User: What surface does this 67-residue minibinder cover on its target, an AraC-type DNA-binding protein from Burkholderiaceae, or possibly one domain of it?

Target: MKIDPEEARCRAAAPSGAQQIPWLSCALRMLQSDLAAELSMADVAASVNQSVAHFFRTFRLSVGQTPHQWRLNVRIAAAQSDLRELPLCTAEIAQKYGFSDQAHFTRIFRRIVGQTPGAWRRTH

Starting binder: QSEEEREAERIGRRIARELLKEALAASSSSSSSPYEAFLFEKKGFRYVVLIDKEKKTYQLIIMRLAN

Modelled complex:
């Protein structure tokens, strides 16, 4: 087991040993907002006062995935909720969350969720 | 899911619930963001906890470290 001392000491530790990461909180707020719209990763990096290269590196080190992948996962999670709760068809949900192509949405949804959107709706 | 992964999920959920409790118990005065992010590492795993104070929920991300 290896604990990165730099990460462990960057911020005041909570009683559970966890460290708050304000720049990440801000970035995630942007990545989780306005899911239908295009979001420039340069704008996200700027909002947390980081260069794009630094932002991609630190985000991946902290979260284990790219900011683009994170936002994609958020879109799919929101689509799952809509499939359960709203009478929208798959094409409408794809458009609602910024996918230009229902086939692409279906492939991504299946990759992340393990089922197509239609199959998932029928069993959930 | 290995025994290690099941244990990591249990640890992560316990700490995430503690972090959520602490975030909600902190005065709701003046925080401009409803979201907080926390990082910790334990027993070969990295945990990221994302708190949504408005919904009073959390998201937990667990990643196995490569050593």
């Amino acid at each position: 087991m290896k604990i990165d001392p730099e990460e462990a000491r960057c911020r005041a530790a909570a009683p559970s040993g966890a460290q708050q990461i304000p720049w990440l909180s801000c970035a995630l707020r942007m990545l989780q907002s306005d899911l239908a719209a295009e979001l420039s990763m340069a704008d996200v990096a700027a909002s947390v006062n980081q260069s794009v290269a630094h932002f991609f590196r630190t985000f991946r080190l902290s979260v284990g995935q790219t900011p683009h992948q994170w936002r994609l996962n958020v879109r799919i999670a929101a689509a799952q909720s809509d499939l359960r709760e709203l009478p929208l068809c798959t094409a409408e949900i794809a458009q609602k969350y910024g996918f230009s192509d229902q086939a692409h949405f279906t492939r991504i949804f299946r990759r992340i969720v393990g089922q197509t959107p239609g199959a998932w709706r029928r069993t959930h | 899911q290995s025994e290690e992964e099941r244990e990591a999920e249990r640890i992560g959920r316990r700490i995430a619930r503690e972090l959520l409790k602490e975030a909600l118990a902190a005065s709701s005065s003046s925080s401009s963001s409803p979201y907080e992010a926390f990082l910790f590492e334990k027993k070969g795993f990295r945990y990221v906890v994302l708190i949504d104070k408005e919904k009073k929920t959390y998201q937990l991300i667990i990643m196995r470290l490569a050593n």

Expert: It covers a target loop running from P15 to I21, the helix bearing L24, S25, L28 and R29, and a neighbouring patch around L61, V63 and W70. The binder's first strand pairs with that loop through backbone hydrogen bonds, from binder A37 to target I21 and binder L39 to target Q19. All structures and binding effects here are predictions, with no binder made or tested.

User: Each round mutates the best binder so far, the parent. What does Y35F/F38W/L39Q do in the first strand?

Expert: The predicted effect is positive, and this becomes the parent. F35 keeps the contact with target R29 and adds Q32. The larger W38 still covers target A18, Q19 and Q20 and also reaches A14, while Q39 preserves the backbone pairing. Binder A37 loses a hydrogen bond to target S25, and binder I61 leaves target W70. Broader aromatic coverage may help, but no single mutation can take the credit.

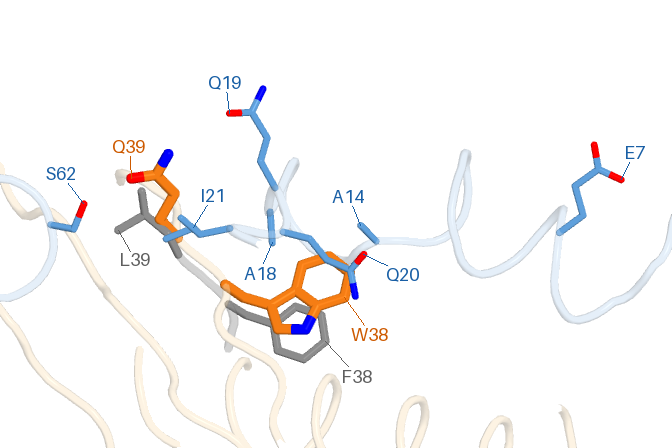
F38W and L39Q near target A14, A18, Q19, Q20 and I21, with old side chains gray, new ones orange and target residues blue. Dashes in these pictures mark polar contacts in a single prediction; the description keeps to bonds found in a majority of the models.

User: What about L19S, in the binder's helix?

Expert: Its predicted effect is strongly negative. Leucine rests against target P15 and A18, whereas serine only grazes S16 and A18. New contacts elsewhere fail to compensate, suggesting that this part of the loop needs a nonpolar cover.

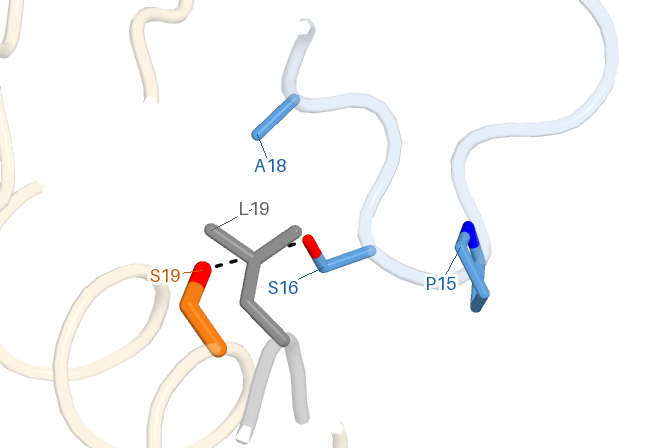
L19S beside target P15, S16 and A18.

User: And L50I, in the second strand?

Expert: The predicted effect is positive, so I50 joins the parent. Leucine touches target L28 and W70, while isoleucine meets L24, L28 and V63. Binder F35 also gains target W70, and binder M63 gains target L61. Branching closer to the backbone probably fits this hydrophobic patch better.

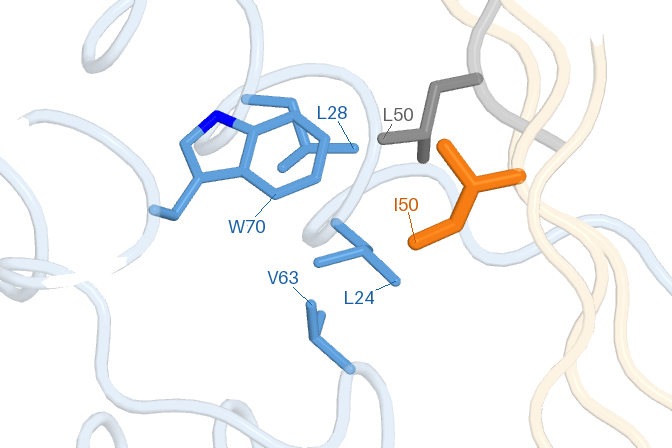
L50I among target L24, L28, V63 and W70.

User: How does K21R fare in the helix?

Expert: It is predicted to be neutral, and the parent keeps lysine. Both side chains are positively charged, and neither makes lasting contact with the target.

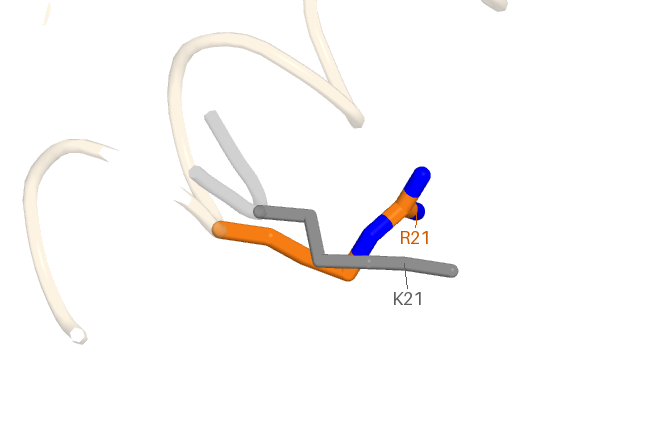
K21R, with no target residue near enough to draw.

User: What happens with S32M/K42L/I50L?

Expert: A large negative effect is predicted. In the binder's loop, M32 gains a backbone hydrogen bond to target R29, and first-strand L42 meets target P15, which binder L19 leaves. L50 holds only target L28, giving up L24 and V63. That reversal of the earlier gain probably contributes, though the other mutations may too.

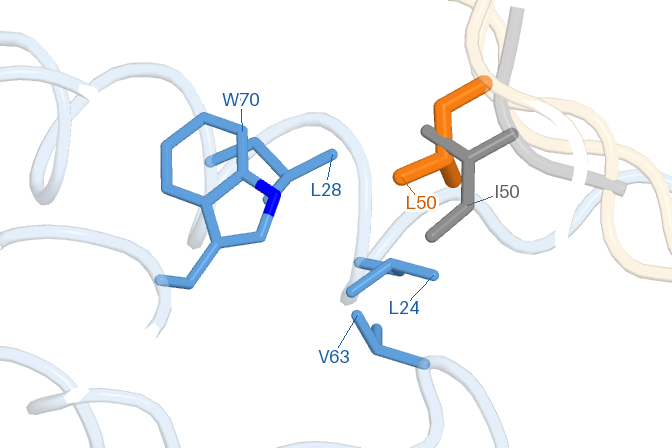
I50L beside target L24, L28, V63 and W70.

User: What does V48N do in the second strand?

Expert: The predicted effect is negative. Valine lies against target S62, and asparagine keeps that contact while adding a hydrogen bond to its backbone. The bond may not repay the cost of burying a polar amide, and asparagine generally suits strands less well.

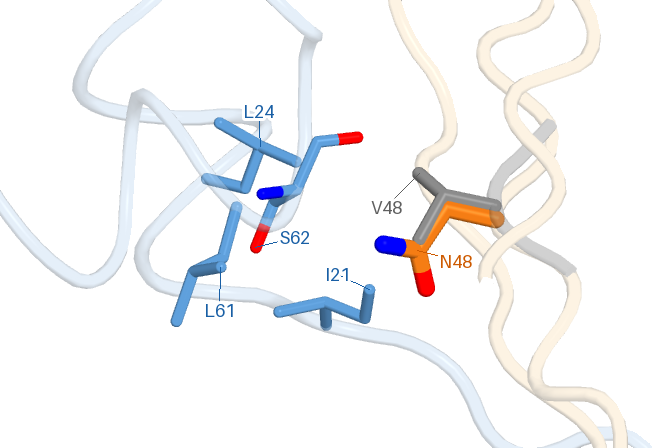
V48N near target I21, L24, L61 and S62.

User: And S33D/F35L?

Expert: Together they have a neutral predicted effect, so neither is kept. In the binder's loop, D33 adds a salt bridge to its contact with target R29. The smaller L35 retains target L28 and R29 but loses Q32 and W70. A gain and a loss may be cancelling.

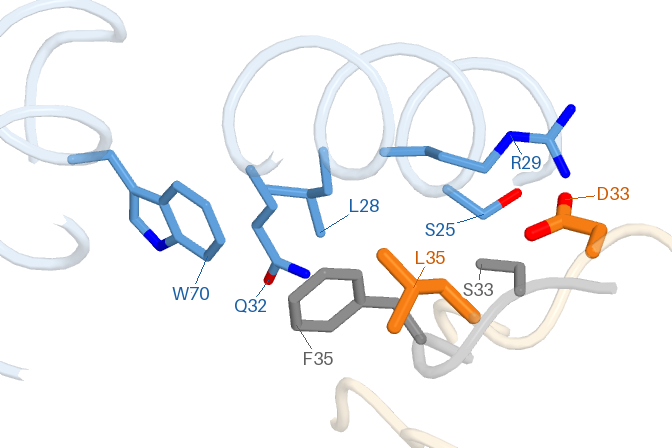
S33D and F35L near target L28, R29, Q32 and W70.

User: How about A26G/F35Y/W38Y?

Expert: This round's predicted effect is negative. Glycine in the binder's loop loses a faint contact with target R11. Y35 hydrogen-bonds to target Q32 but leaves W70, and Y38 hydrogen-bonds to target Q20 while keeping the tryptophan's neighbours. Smaller ring area at 38 or a more flexible loop might outweigh the new bonds.

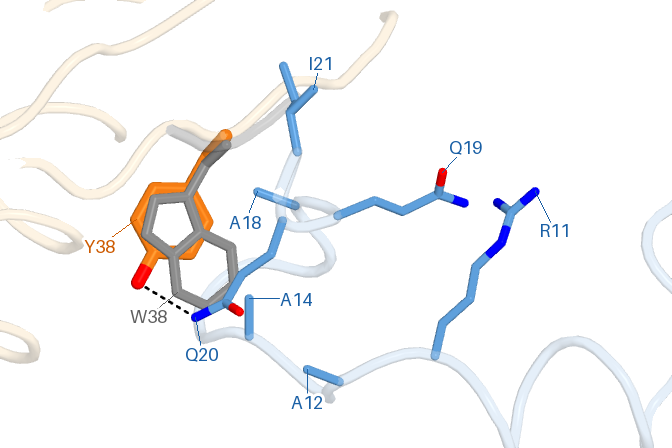
W38Y against target A14, A18, Q19 and Q20.

User: What comes of A37I/W38H, in the first strand?

Expert: The predicted effect is strongly negative, with no reliable placement on the target. In the parent, A37 sits against target I21 and L24 while its backbone bonds to I21 and S25. Isoleucine may crowd that spot, and histidine offers less surface than tryptophan, but new contacts cannot be assigned.

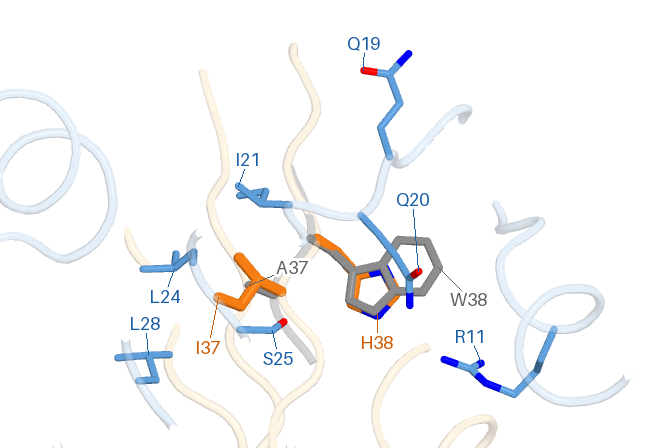
A37I and W38H overlaid on the parent's pose, near target Q19, Q20, I21 and L24.

User: And Q39N/E54Y?

Expert: A negative effect is predicted. N39 keeps the backbone bond to target Q19 and the contact with I21, and binder loop position 54 stays off the target. Binder F35 loses target W70 and binder I15 gains target S16, but the contacts offer no clear explanation.

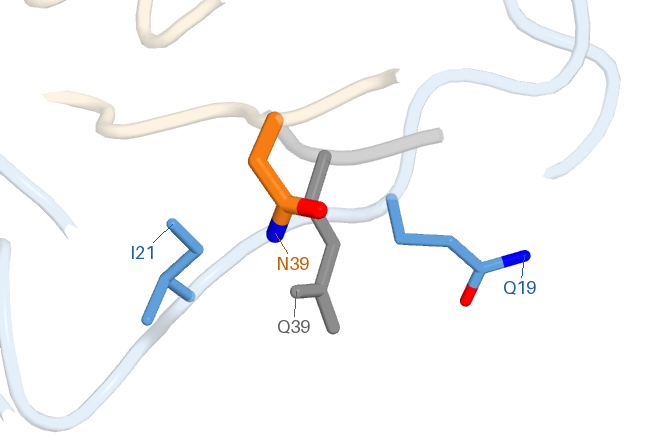
Q39N beside target Q19 and I21.

User: What does E22S/S30I/W38Q do?

Expert: Its predicted effect is strongly negative, leaving the binding position uncertain. In the parent, helix residue E22 only brushes target R11 and P15, and loop residue S30 has no stable contact. Losing the W38 ring over the target loop is therefore the likeliest cause, though it is not isolated.

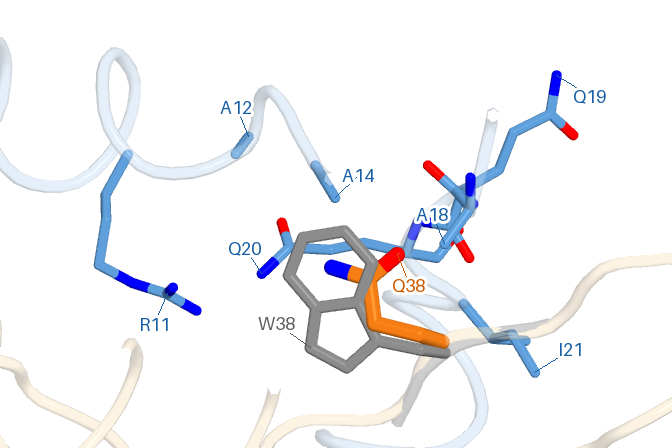
W38Q overlaid on the parent's pose, near target A14, A18, Q19 and Q20.

User: How does W38Y/Q39F compare?

Expert: The predicted effect is negative. Y38 again hydrogen-bonds to target Q20, but here it misses A14. F39 keeps the backbone pairing and lies against target Q19 and I21, while binder M63 loses target L61. Both rounds with Y38 fall short, which hints that tryptophan fits better.

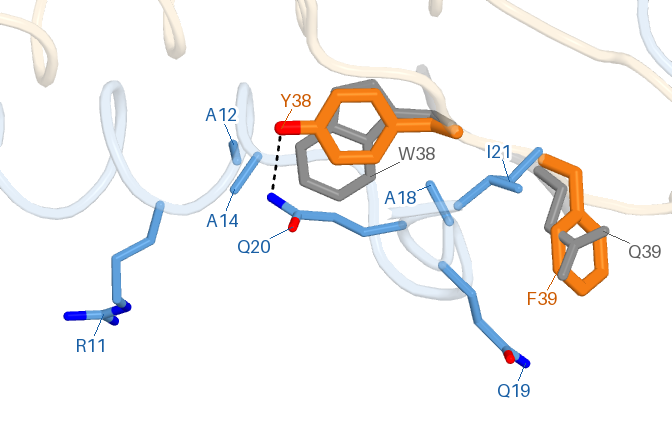
W38Y and Q39F along target A14, A18, Q19, Q20 and I21.

User: What about E22M/W38N/I50V?

Expert: The prediction is a large negative effect, and no dependable complex emerges. Besides replacing the marginal E22, this removes the ring covering the target loop and shortens the side chain touching target L24, L28 and V63. Either loss could matter.

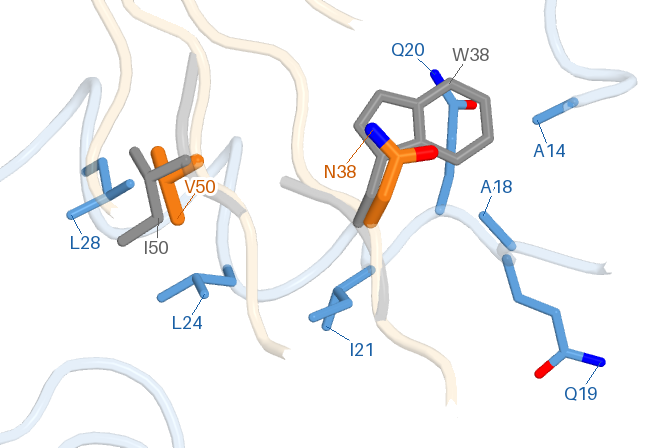
W38N and I50V overlaid on the parent's pose, near target A18, Q19, Q20, L24 and L28.

User: And E36L/F40L, in the first strand?

Expert: The predicted effect is strongly negative, and the binder shifts on the target. Position 36 only skims target Q20 and S25 with either side chain. F40 rests on target A18, whereas L40 meets G17 instead, so the ring may help hold the strand in place.

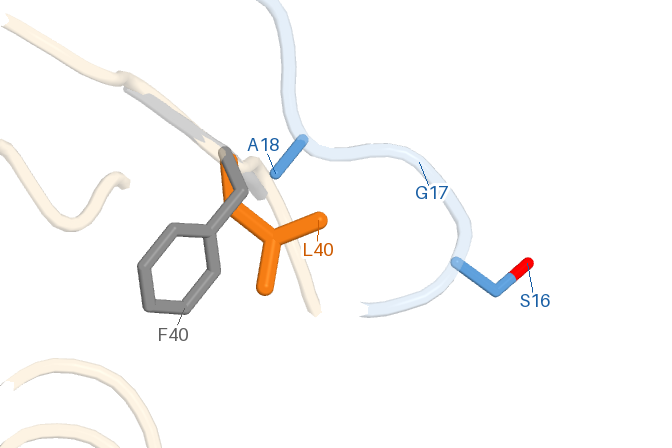
F40L near target S16, G17 and A18, with the parent overlaid on the new pose.

User: What follows from A37E/E54A?

Expert: A strongly negative effect is predicted, with no trustworthy binding position. E54 makes no lasting target contact, so suspicion falls on E37, which would push a larger, charged group against target I21 and L24. As with isoleucine there, lack of room is a plausible reason.

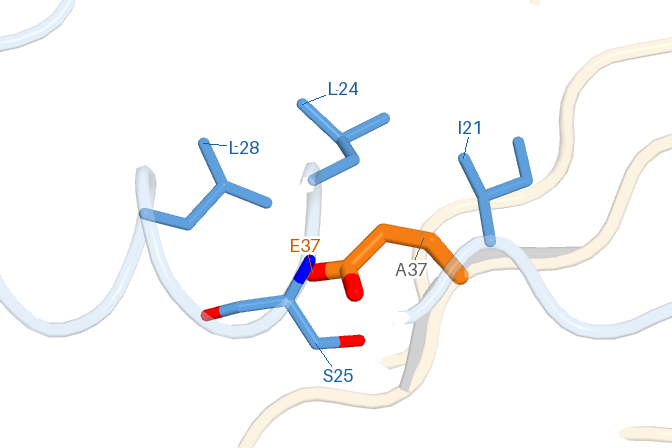
A37E overlaid on the parent's pose, beside target I21, L24, S25 and L28.

User: How does K21R/M63R fare?

Expert: The predicted effect is positive, and both mutations enter the parent. R21 stays off the target, and K21R alone is neutral, which points to M63R in the third strand. Arginine lies against target L61 just as methionine does, so the contacts do not explain the gain.

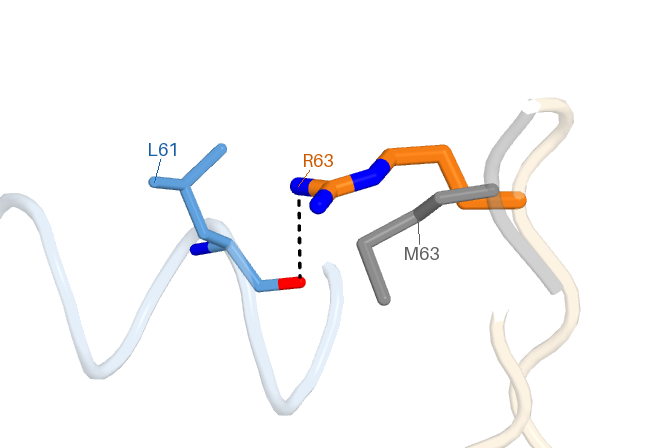
M63R beside target L61.

User: Which design is best overall?

Expert: The one carrying K21R/Y35F/F38W/L39Q/L50I/M63R. It is predicted to be far better than the start, with a confidently modelled interface.

Final binder: QSEEEREAERIGRRIARELLREALAASSSSSSSPFEAWQFEKKGFRYVVIIDKEKKTYQLIIRRLAN

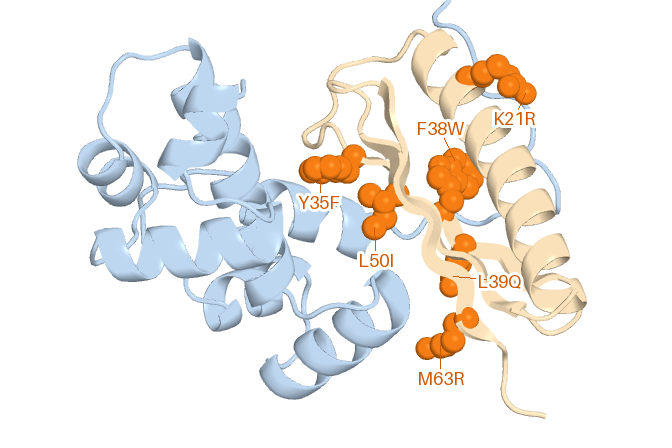
The final complex, with the target pale blue, the binder pale orange and side chains that differ from the start as orange spheres.

User: So what does this target want from a binder?

Expert: The predictions favor a strand whose positions 37 and 39 pair with the backbone of target I21 and Q19, with a small alanine at 37 and glutamine at 39. They favor covering the target loop with binder L19, W38 and F40, and placing binder F35 against target L28, R29 and Q32. Over target S62 and the hydrophobic patch around L28 and V63, they prefer branched, nonpolar V48 and I50, with binder R63 alongside target L61.

They disfavor serine at binder position 19, asparagine at 48 and leucine at 50. Bulk or charge at 37 and smaller side chains at 38 or 40 also look costly, though those changes appear only in combinations. Extra hydrogen bonds or a salt bridge bring no predicted net gain in the rounds that trade nonpolar surface for them.